# Mutating a minibinder against a ferritin-like protein

The target is a ferritin-like domain-containing protein from Pseudomonadota.

Target sequence: MLYPELFKTMEAVRWNMASDIPWDDFDGSKLSDEQAHTIKMNAITEWAALPATEMFLRDNRGDSDFFCAFMSVWFFEEQKHSLVLIEYLRRFRPELMPTEEELHKVRFEFDPAPELETLMLHFCGEIRLDVNCQ

Starting minibinder: MTREEQIRELLERLRETRDPDLFVELFAVVVLDHLARKGRVTPEILRRIERNVDVLKRRARRSRARLFAYMAAALGSEKAYEYYLRRAR

This is the structural model for those sequences.
């Protein structure tokens, strides 16, 4: 049974968004308007992890407990990619905070992939965002 | 080596090293094991997974470098900013 090893490993290696990021050392005045809007766009786009999570868990409900348990851990870490950017905006550019409607719209506009391996490649949406920011 | 043994080894190495590349490898092995149990593994899927793993590792490292650059800018360190931006490329 791999559940204990998964749990122990993730507890040991995960980063904590509140305590592991030196928020108090940041100076938001150093952030340009262009950088801030890019952070907002990335935060909204990364919210697509939510409908991906929903689809994976729904489509595999009766198949493999370990796969679903791993996906819950993996998607928790993926949500932090969006949530850390949202927290950055909340602290330093609160006027650019995504609204609940903007975030919900991403979930609504998510086009379900027909195959499981295609859903795995939604992780590659992170890759497309990197190209746009480079 | 079985896929369960591969997953257990990757979990141990990840715990010991904290190497984020191993998390991407672990994800790939878990997805592959899941597809294999459903009888949906083909040579094309294997090639796509392998290619995507390498791409994902490179982009994860670039994304982390970019985050560090933003942190360096917020701290007022132009030298660190330029260093991490170069690595984010």
């Amino acid at each position: 049974m791999l559940y204990p090893e998964l749990f122990k490993t993730m507890e040991a290696v995960r980063w904590n968004m509140a305590s592991d990021i030196p928020w108090d050392d940041f100076d938001g005045s150093k952030l340009s308007d262009e950088q801030a809007h890019t952070i907002k766009m990335n935060a909204i786009t990364e919210w697509a992890a939510l409908p991906a999570t929903e689809m994976f868990l729904r489509d595999n409900r009766g198949d493999s407990d370990f796969f679903c348990a791993f996906m819950s851990v993996w998607f928790f870490e993926e949500q932090k990619h969006s949530l850390v950017l949202i927290e950055y905006l909340r602290r330093f550019r609160p006027e650019l905070m995504p609204t609940e409607e903007e975030l919900h719209k991403v979930r609504f506009e998510f086009d379900p992939a027909p195959e499981l391996e295609t859903l795995m490649l939604h992780f590659c949406g992170e890759i497309r965002l990197d190209v746009n920011c480079q | 080596m079985t896929r369960e043994e591969q997953i257990r080894e990757l979990l141990e190495r990840l715990r010991e090293t904290r190497d984020p590349d191993l998390f991407v490898e672990l994800f790939a092995v878990v997805v592959l094991d899941h597809l294999a149990r459903k009888g949906r593994v083909t040579p094309e899927i294997l090639r796509r997974i392998e290619r995507n793993v390498d791409v994902l590792k490179r982009r994860a490292r670039r994304s982390r470098a970019r985050l560090f650059a933003y942190m360096a800018a917020a701290l007022g360190s132009e030298k660190a900013y330029e260093y991490y931006l170069r690595r984010a490329r």

All structures and effects on binding described here are computed predictions, not measurements.

## Round 1: R66Y

R66Y, in binder helix 3, is predicted to impair binding. It trades a positive charge for an aromatic ring, but neither version docks convincingly, so contacts cannot explain the loss. The starting design remains the baseline.

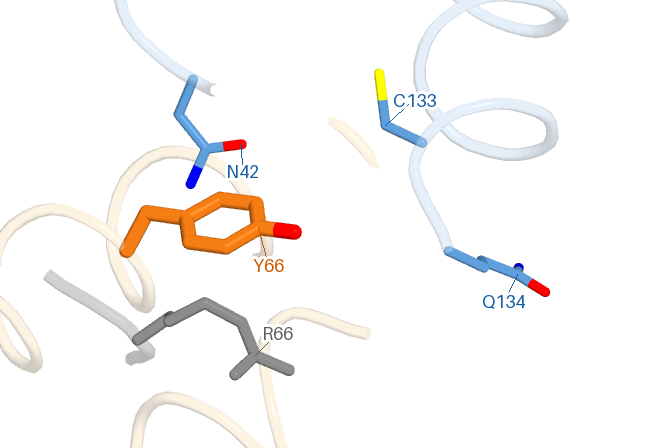
R66Y near target N42, C133 and Q134, with the old side chain in gray, the new one in orange and target residues in blue. In every panel, a dashed line is a polar contact in that particular model; some don't hold up in repeat predictions, and the text doesn't count them.

## Round 2: Y70S

Y70S leaves predicted binding about the same and is not kept. Helix 3 loses a large ring, but with the binder's placement uncertain before and after, this says little about the position's needs.

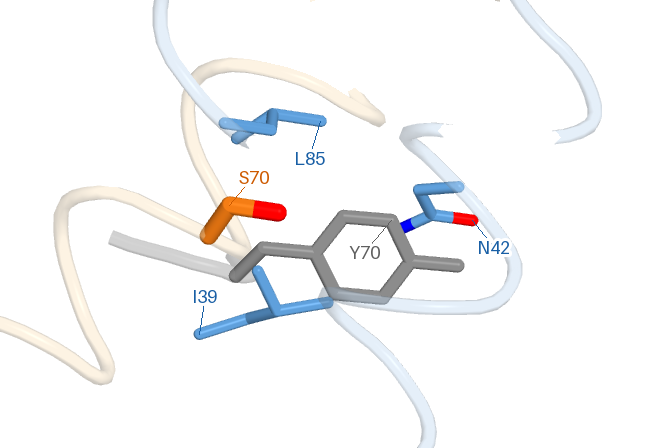
Y70S with target I39, N42 and L85, the old binder overlaid on the new pose.

## Round 3: R8M

The predicted effect of R8M is neutral. Replacing this helix 1 charge with a flexible hydrophobic chain still yields no reliable binding mode, and the baseline keeps arginine.

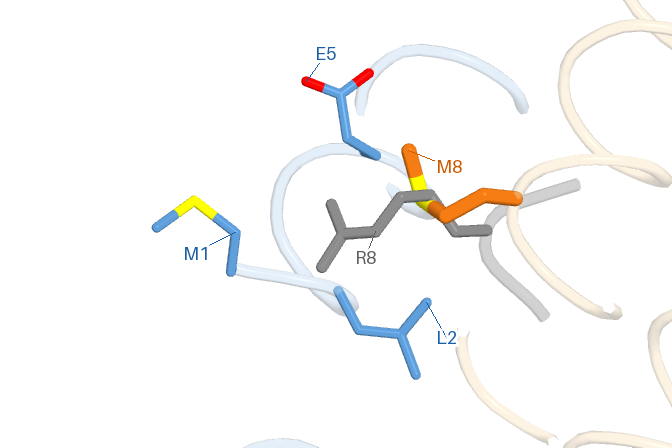
R8M beside target M1, L2 and E5.

## Round 4: A36S

A36S is predicted to improve binding and becomes the baseline. The binder now adopts an interpretable pose, yet the new serine in helix 2 has no persistent contact with the target. Any benefit from its hydroxyl is presumably indirect.

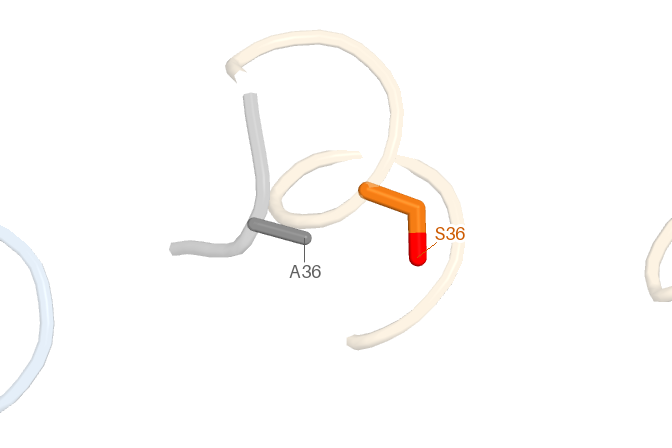
A36S, with no target residue near enough to draw.

## Round 5: A74G

With A74G, the binder is predicted to bind much more tightly, and the mutation is carried forward. The alanine, in helix 3, rests against target F26 and Y88 and forms a backbone-to-backbone hydrogen bond with target D27. Glycine gives up the packing, keeps that bond and adds a backbone hydrogen bond to Y88. Removing the methyl group probably lets the main chain settle closer to the target.

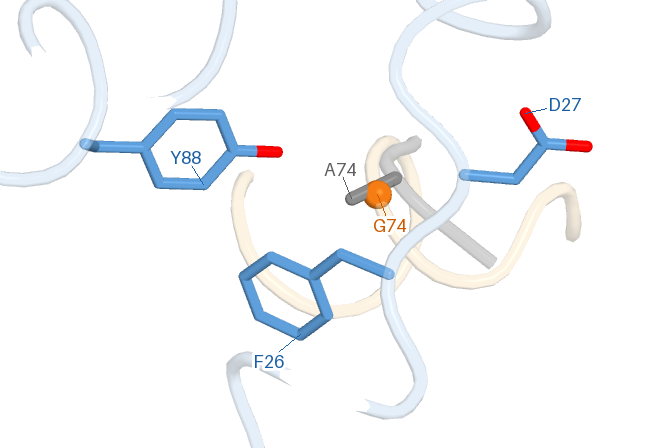
A74G with target F26, D27 and Y88.

## Round 6: G76Y

The predicted effect of G76Y is strongly negative, so it is discarded. The loop glycine only grazes target K30, but with tyrosine the binder no longer docks reliably. The ring may not fit, or the turn after helix 3 may need backbone angles that suit glycine.

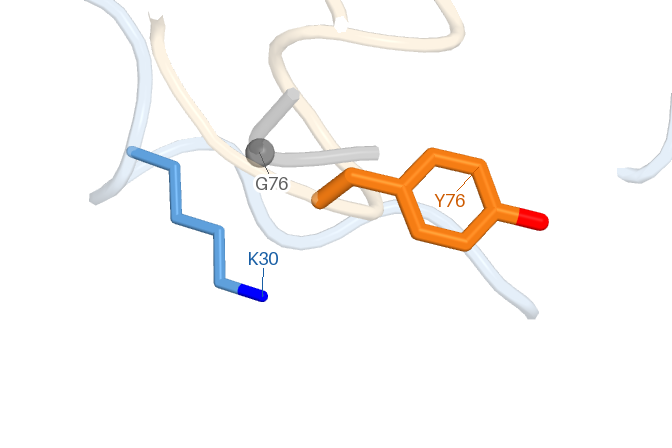
G76Y next to target K30.

## Round 7: R59G

R59G makes little difference to predicted binding and is set aside. The helix 3 arginine only brushes target C124, and glycine makes no lasting contact, so there seems to be little here to lose.

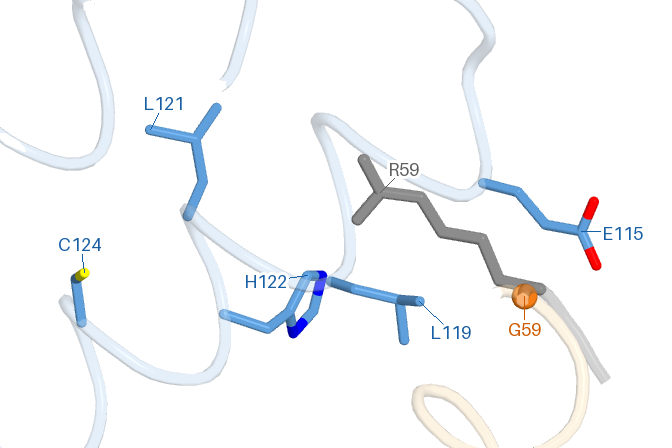
R59G near target H122 and C124.

## Round 8: L67F

Predicted binding is essentially unchanged by L67F. In helix 3, leucine lightly touches target V84 and L85, while phenylalanine packs against both and against target I21. Elsewhere, binder R40 gains a salt bridge to target E115, and binder M71 meets target P22. The added contacts bring no clear advantage, so leucine stays.

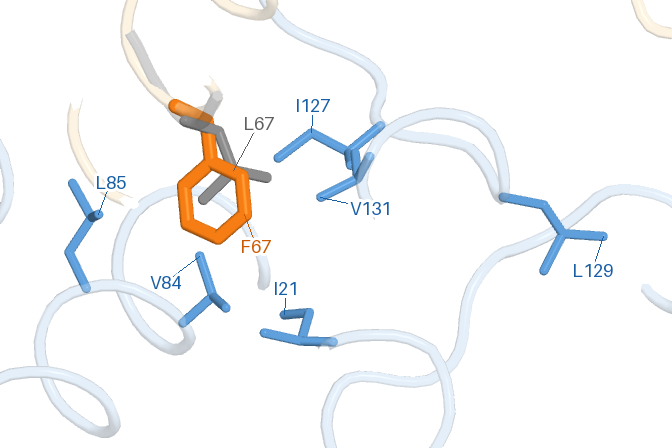
L67F with target I21, V84 and L85.

## Round 9: F23T

F23T is predicted to bind about as well as the baseline and is not adopted. The helix 2 ring lies against target V13 and W74, contacts that the small threonine loses. Binder M71 gains packing on target I21, which may compensate, or the ring may simply be dispensable.

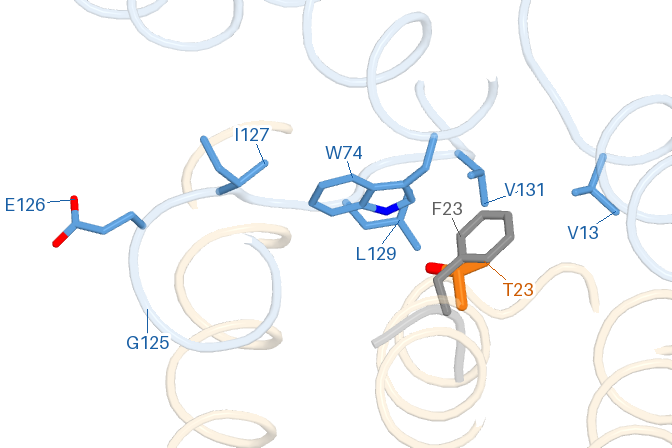
F23T with target V13 and W74.

## Round 10: P20I

P20I has no appreciable predicted effect, and the baseline stands. Neither residue at this helix 2 position engages the target consistently, so the added hydrophobic bulk apparently finds no partner.

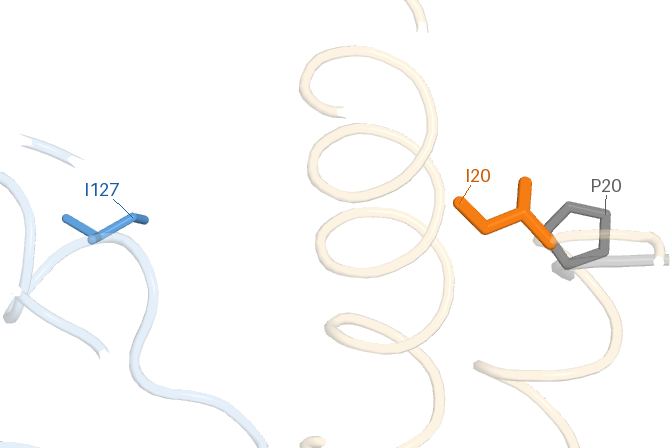
P20I near target I127.

## Round 11: F23Q

For F23Q, the predicted effect is neutral, and phenylalanine is retained. Glutamine only skims target V13 and W74, where the ring packs, while binder L56 picks up contact with target F123. With threonine also tolerated, position 23 appears not to require an aromatic side chain.

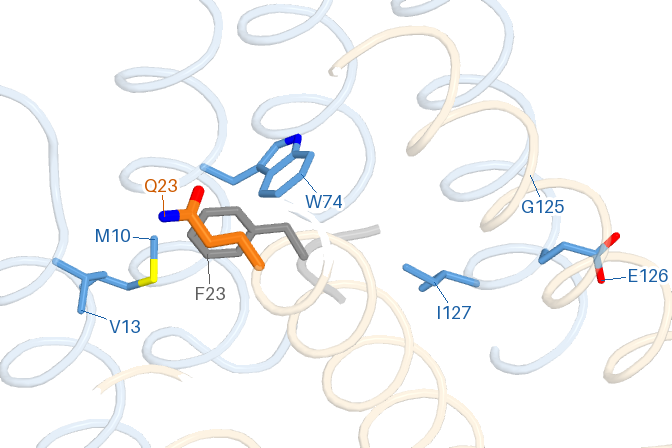
F23Q with target M10, V13 and W74.

## Round 12: Y70E

Y70E is predicted to impair binding severely and is rejected. The helix 3 tyrosine packs against target T38, I39, N42 and L85, hydrogen bonds to N42, and makes a backbone hydrogen bond with target Y88. With glutamate, no dependable pose remains, plausibly because a charge replaces the ring in a partly hydrophobic site. Y70S was neutral, but in a design with no reliable pose to lose.

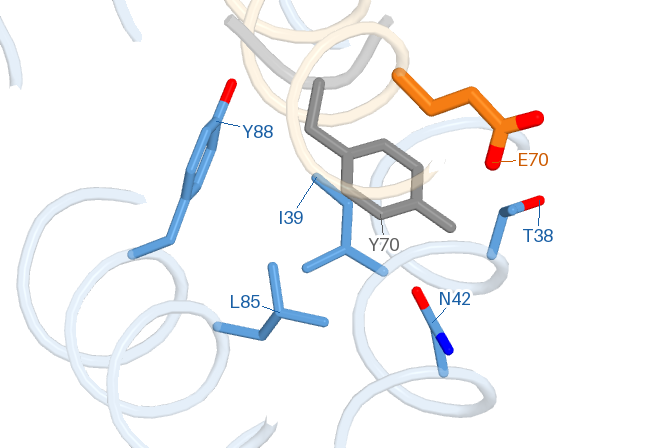
Y70E overlaid on the earlier design's pose, with target T38, I39, N42, L85 and Y88.

## Round 13: V30A

The V30A variant is predicted to bind more weakly, so valine stays. From helix 2, it packs against target L6, F67 and F70. Alanine keeps only F70, adds a backbone hydrogen bond to target Y3, and the binder shifts.

Binder I7, F23 and D33 gain contacts with target L6, E77 and Y3, respectively. However, binder L11 and L26 lose their packing on target E5 and L6, and binder R15 loses its hydrogen bond to target T9. Valine's branched side chain likely holds the binder in place on this hydrophobic patch.

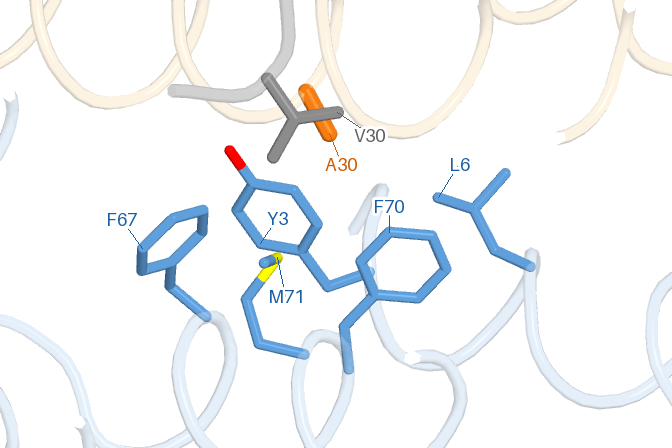
V30A with target Y3, L6, F67 and F70.

## Round 14: F68L

F68L neither improves nor impairs predicted binding and is left out. Neither side chain at this helix 3 position stays in touch with the target. Binder K38 gains packing on target D63, without evident benefit.

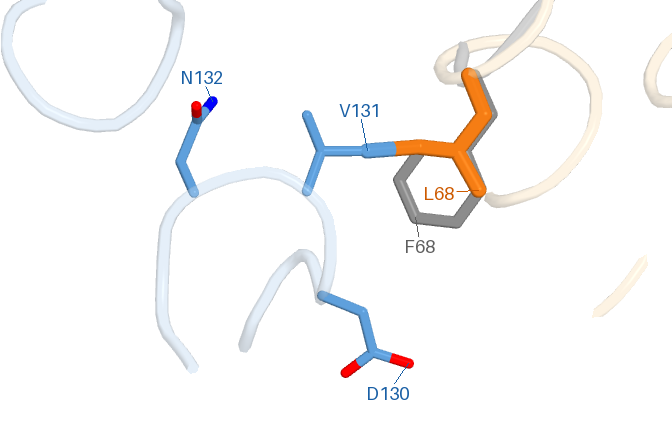
F68L near target D130, V131 and N132.

## Round 15: L11M

The predicted effect of L11M is positive, making it the new baseline. Methionine packs against target E5, L6 and T9 from helix 1, just as leucine does. The new contacts arise elsewhere: binder I7 with target L6, binder F23 with target E77, and binder V31 with target M71. The flexible, unbranched chain may let helices 1 and 2 seat more snugly.

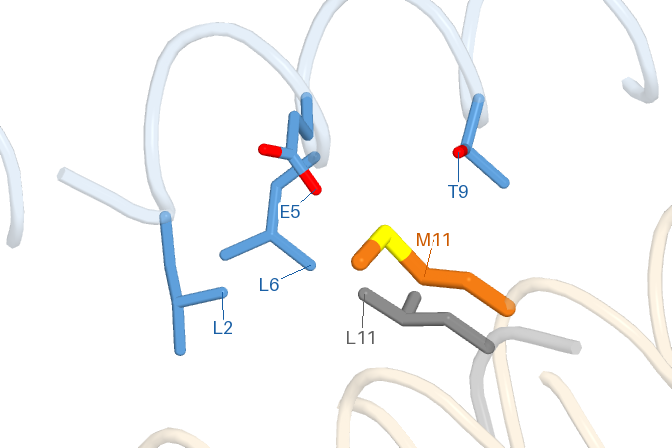
L11M with target E5, L6 and T9.

## Round 16: R40V

R40V leaves predicted binding roughly where it is and is not taken forward. The loop arginine has only a glancing contact with target I127, which valine lacks. Binder I7, V31 and I49 also lose packing on target L6, M71 and F123, respectively. Those losses carry no clear cost, a reason for caution in crediting the previous gain to any one contact.

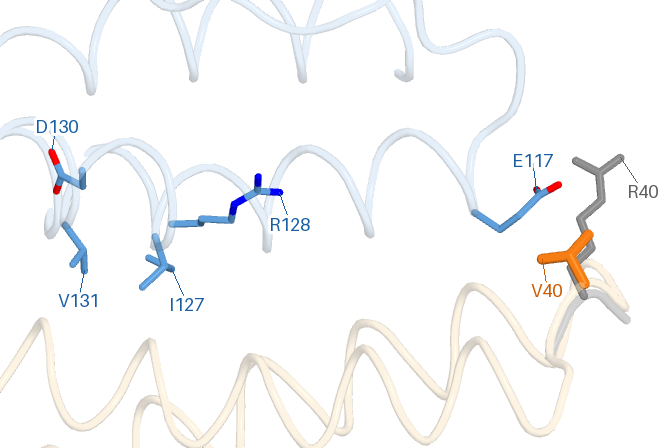
R40V near target E117, I127 and R128.

## Round 17: L35H

Little changes in predicted binding with L35H, so the baseline keeps leucine. This helix 2 residue packs against target I127, whereas the more polar histidine just reaches target N60. The hydrophobic contact with I127 therefore seems expendable.

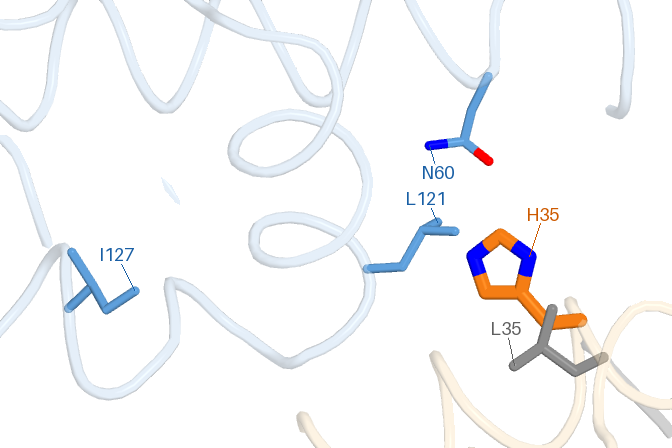
L35H with target N60, L121 and I127.

## Round 18: A60K

A60K is predicted to improve binding and is kept. The helix 3 alanine makes no sustained target contact, but lysine packs against target W74 and forms a salt bridge with target E78. Its hydrocarbon stem suits the aromatic ring and its charged tip suits the carboxylate, which likely outweighs the loss of packing between binder A73 and target Q35.

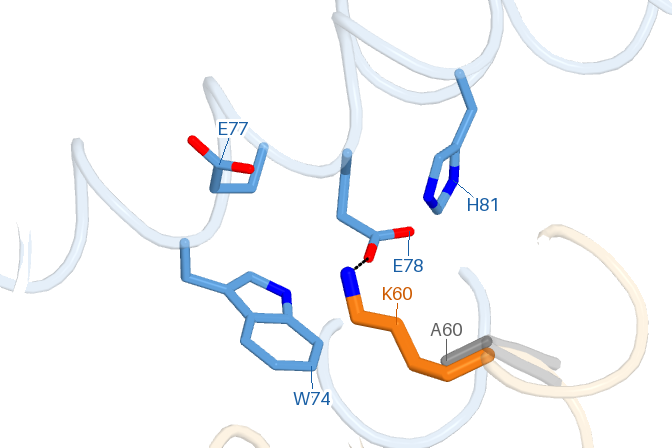
A60K with target W74, E77, E78 and H81.

## The resulting design

The best design combines A36S, A74G, L11M and A60K. It is predicted to bind far more tightly than the starting design, with a confidently modelled interface.

Final sequence: MTREEQIRELMERLRETRDPDLFVELFAVVVLDHLSRKGRVTPEILRRIERNVDVLKRRKRRSRARLFAYMAAGLGSEKAYEYYLRRAR

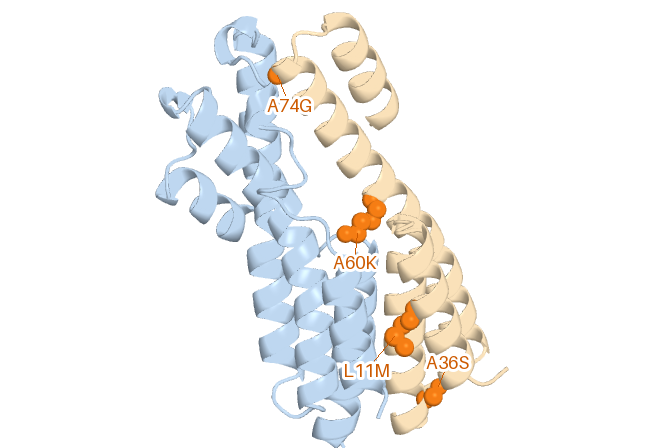
The whole final complex, with the target in pale blue, the binder in pale orange and side chains that differ from the start as orange spheres.

## What this target wants from a binder

The predictions favor hydrophobic coverage of the target's helical surface. Binder V30 covers target L6, F67 and F70, and methionine is preferred to leucine at binder position 11, against target E5, L6 and T9. Binder F27, though never varied, packs across the adjoining target M10, F70, M71, V73 and W74.

Along helix 3, they favor tyrosine at position 70, for packing and a hydrogen bond to target N42, and glycine at 74, whose backbone bonds to target D27 and Y88. Long, positive side chains suit the nearby acidic residues. Binder K60 pairs with target E78, and in the final model binder R66 pairs with target E46 and hydrogen bonds to N42.

The changes to avoid, according to the predictions, are glutamate at binder position 70, tyrosine at 66 or 76, and shrinking V30 to alanine. Positions 20, 23, 35, 40, 59, 67 and 68 tolerate the substitutions tried but gain nothing clear from them, even when new contacts appear.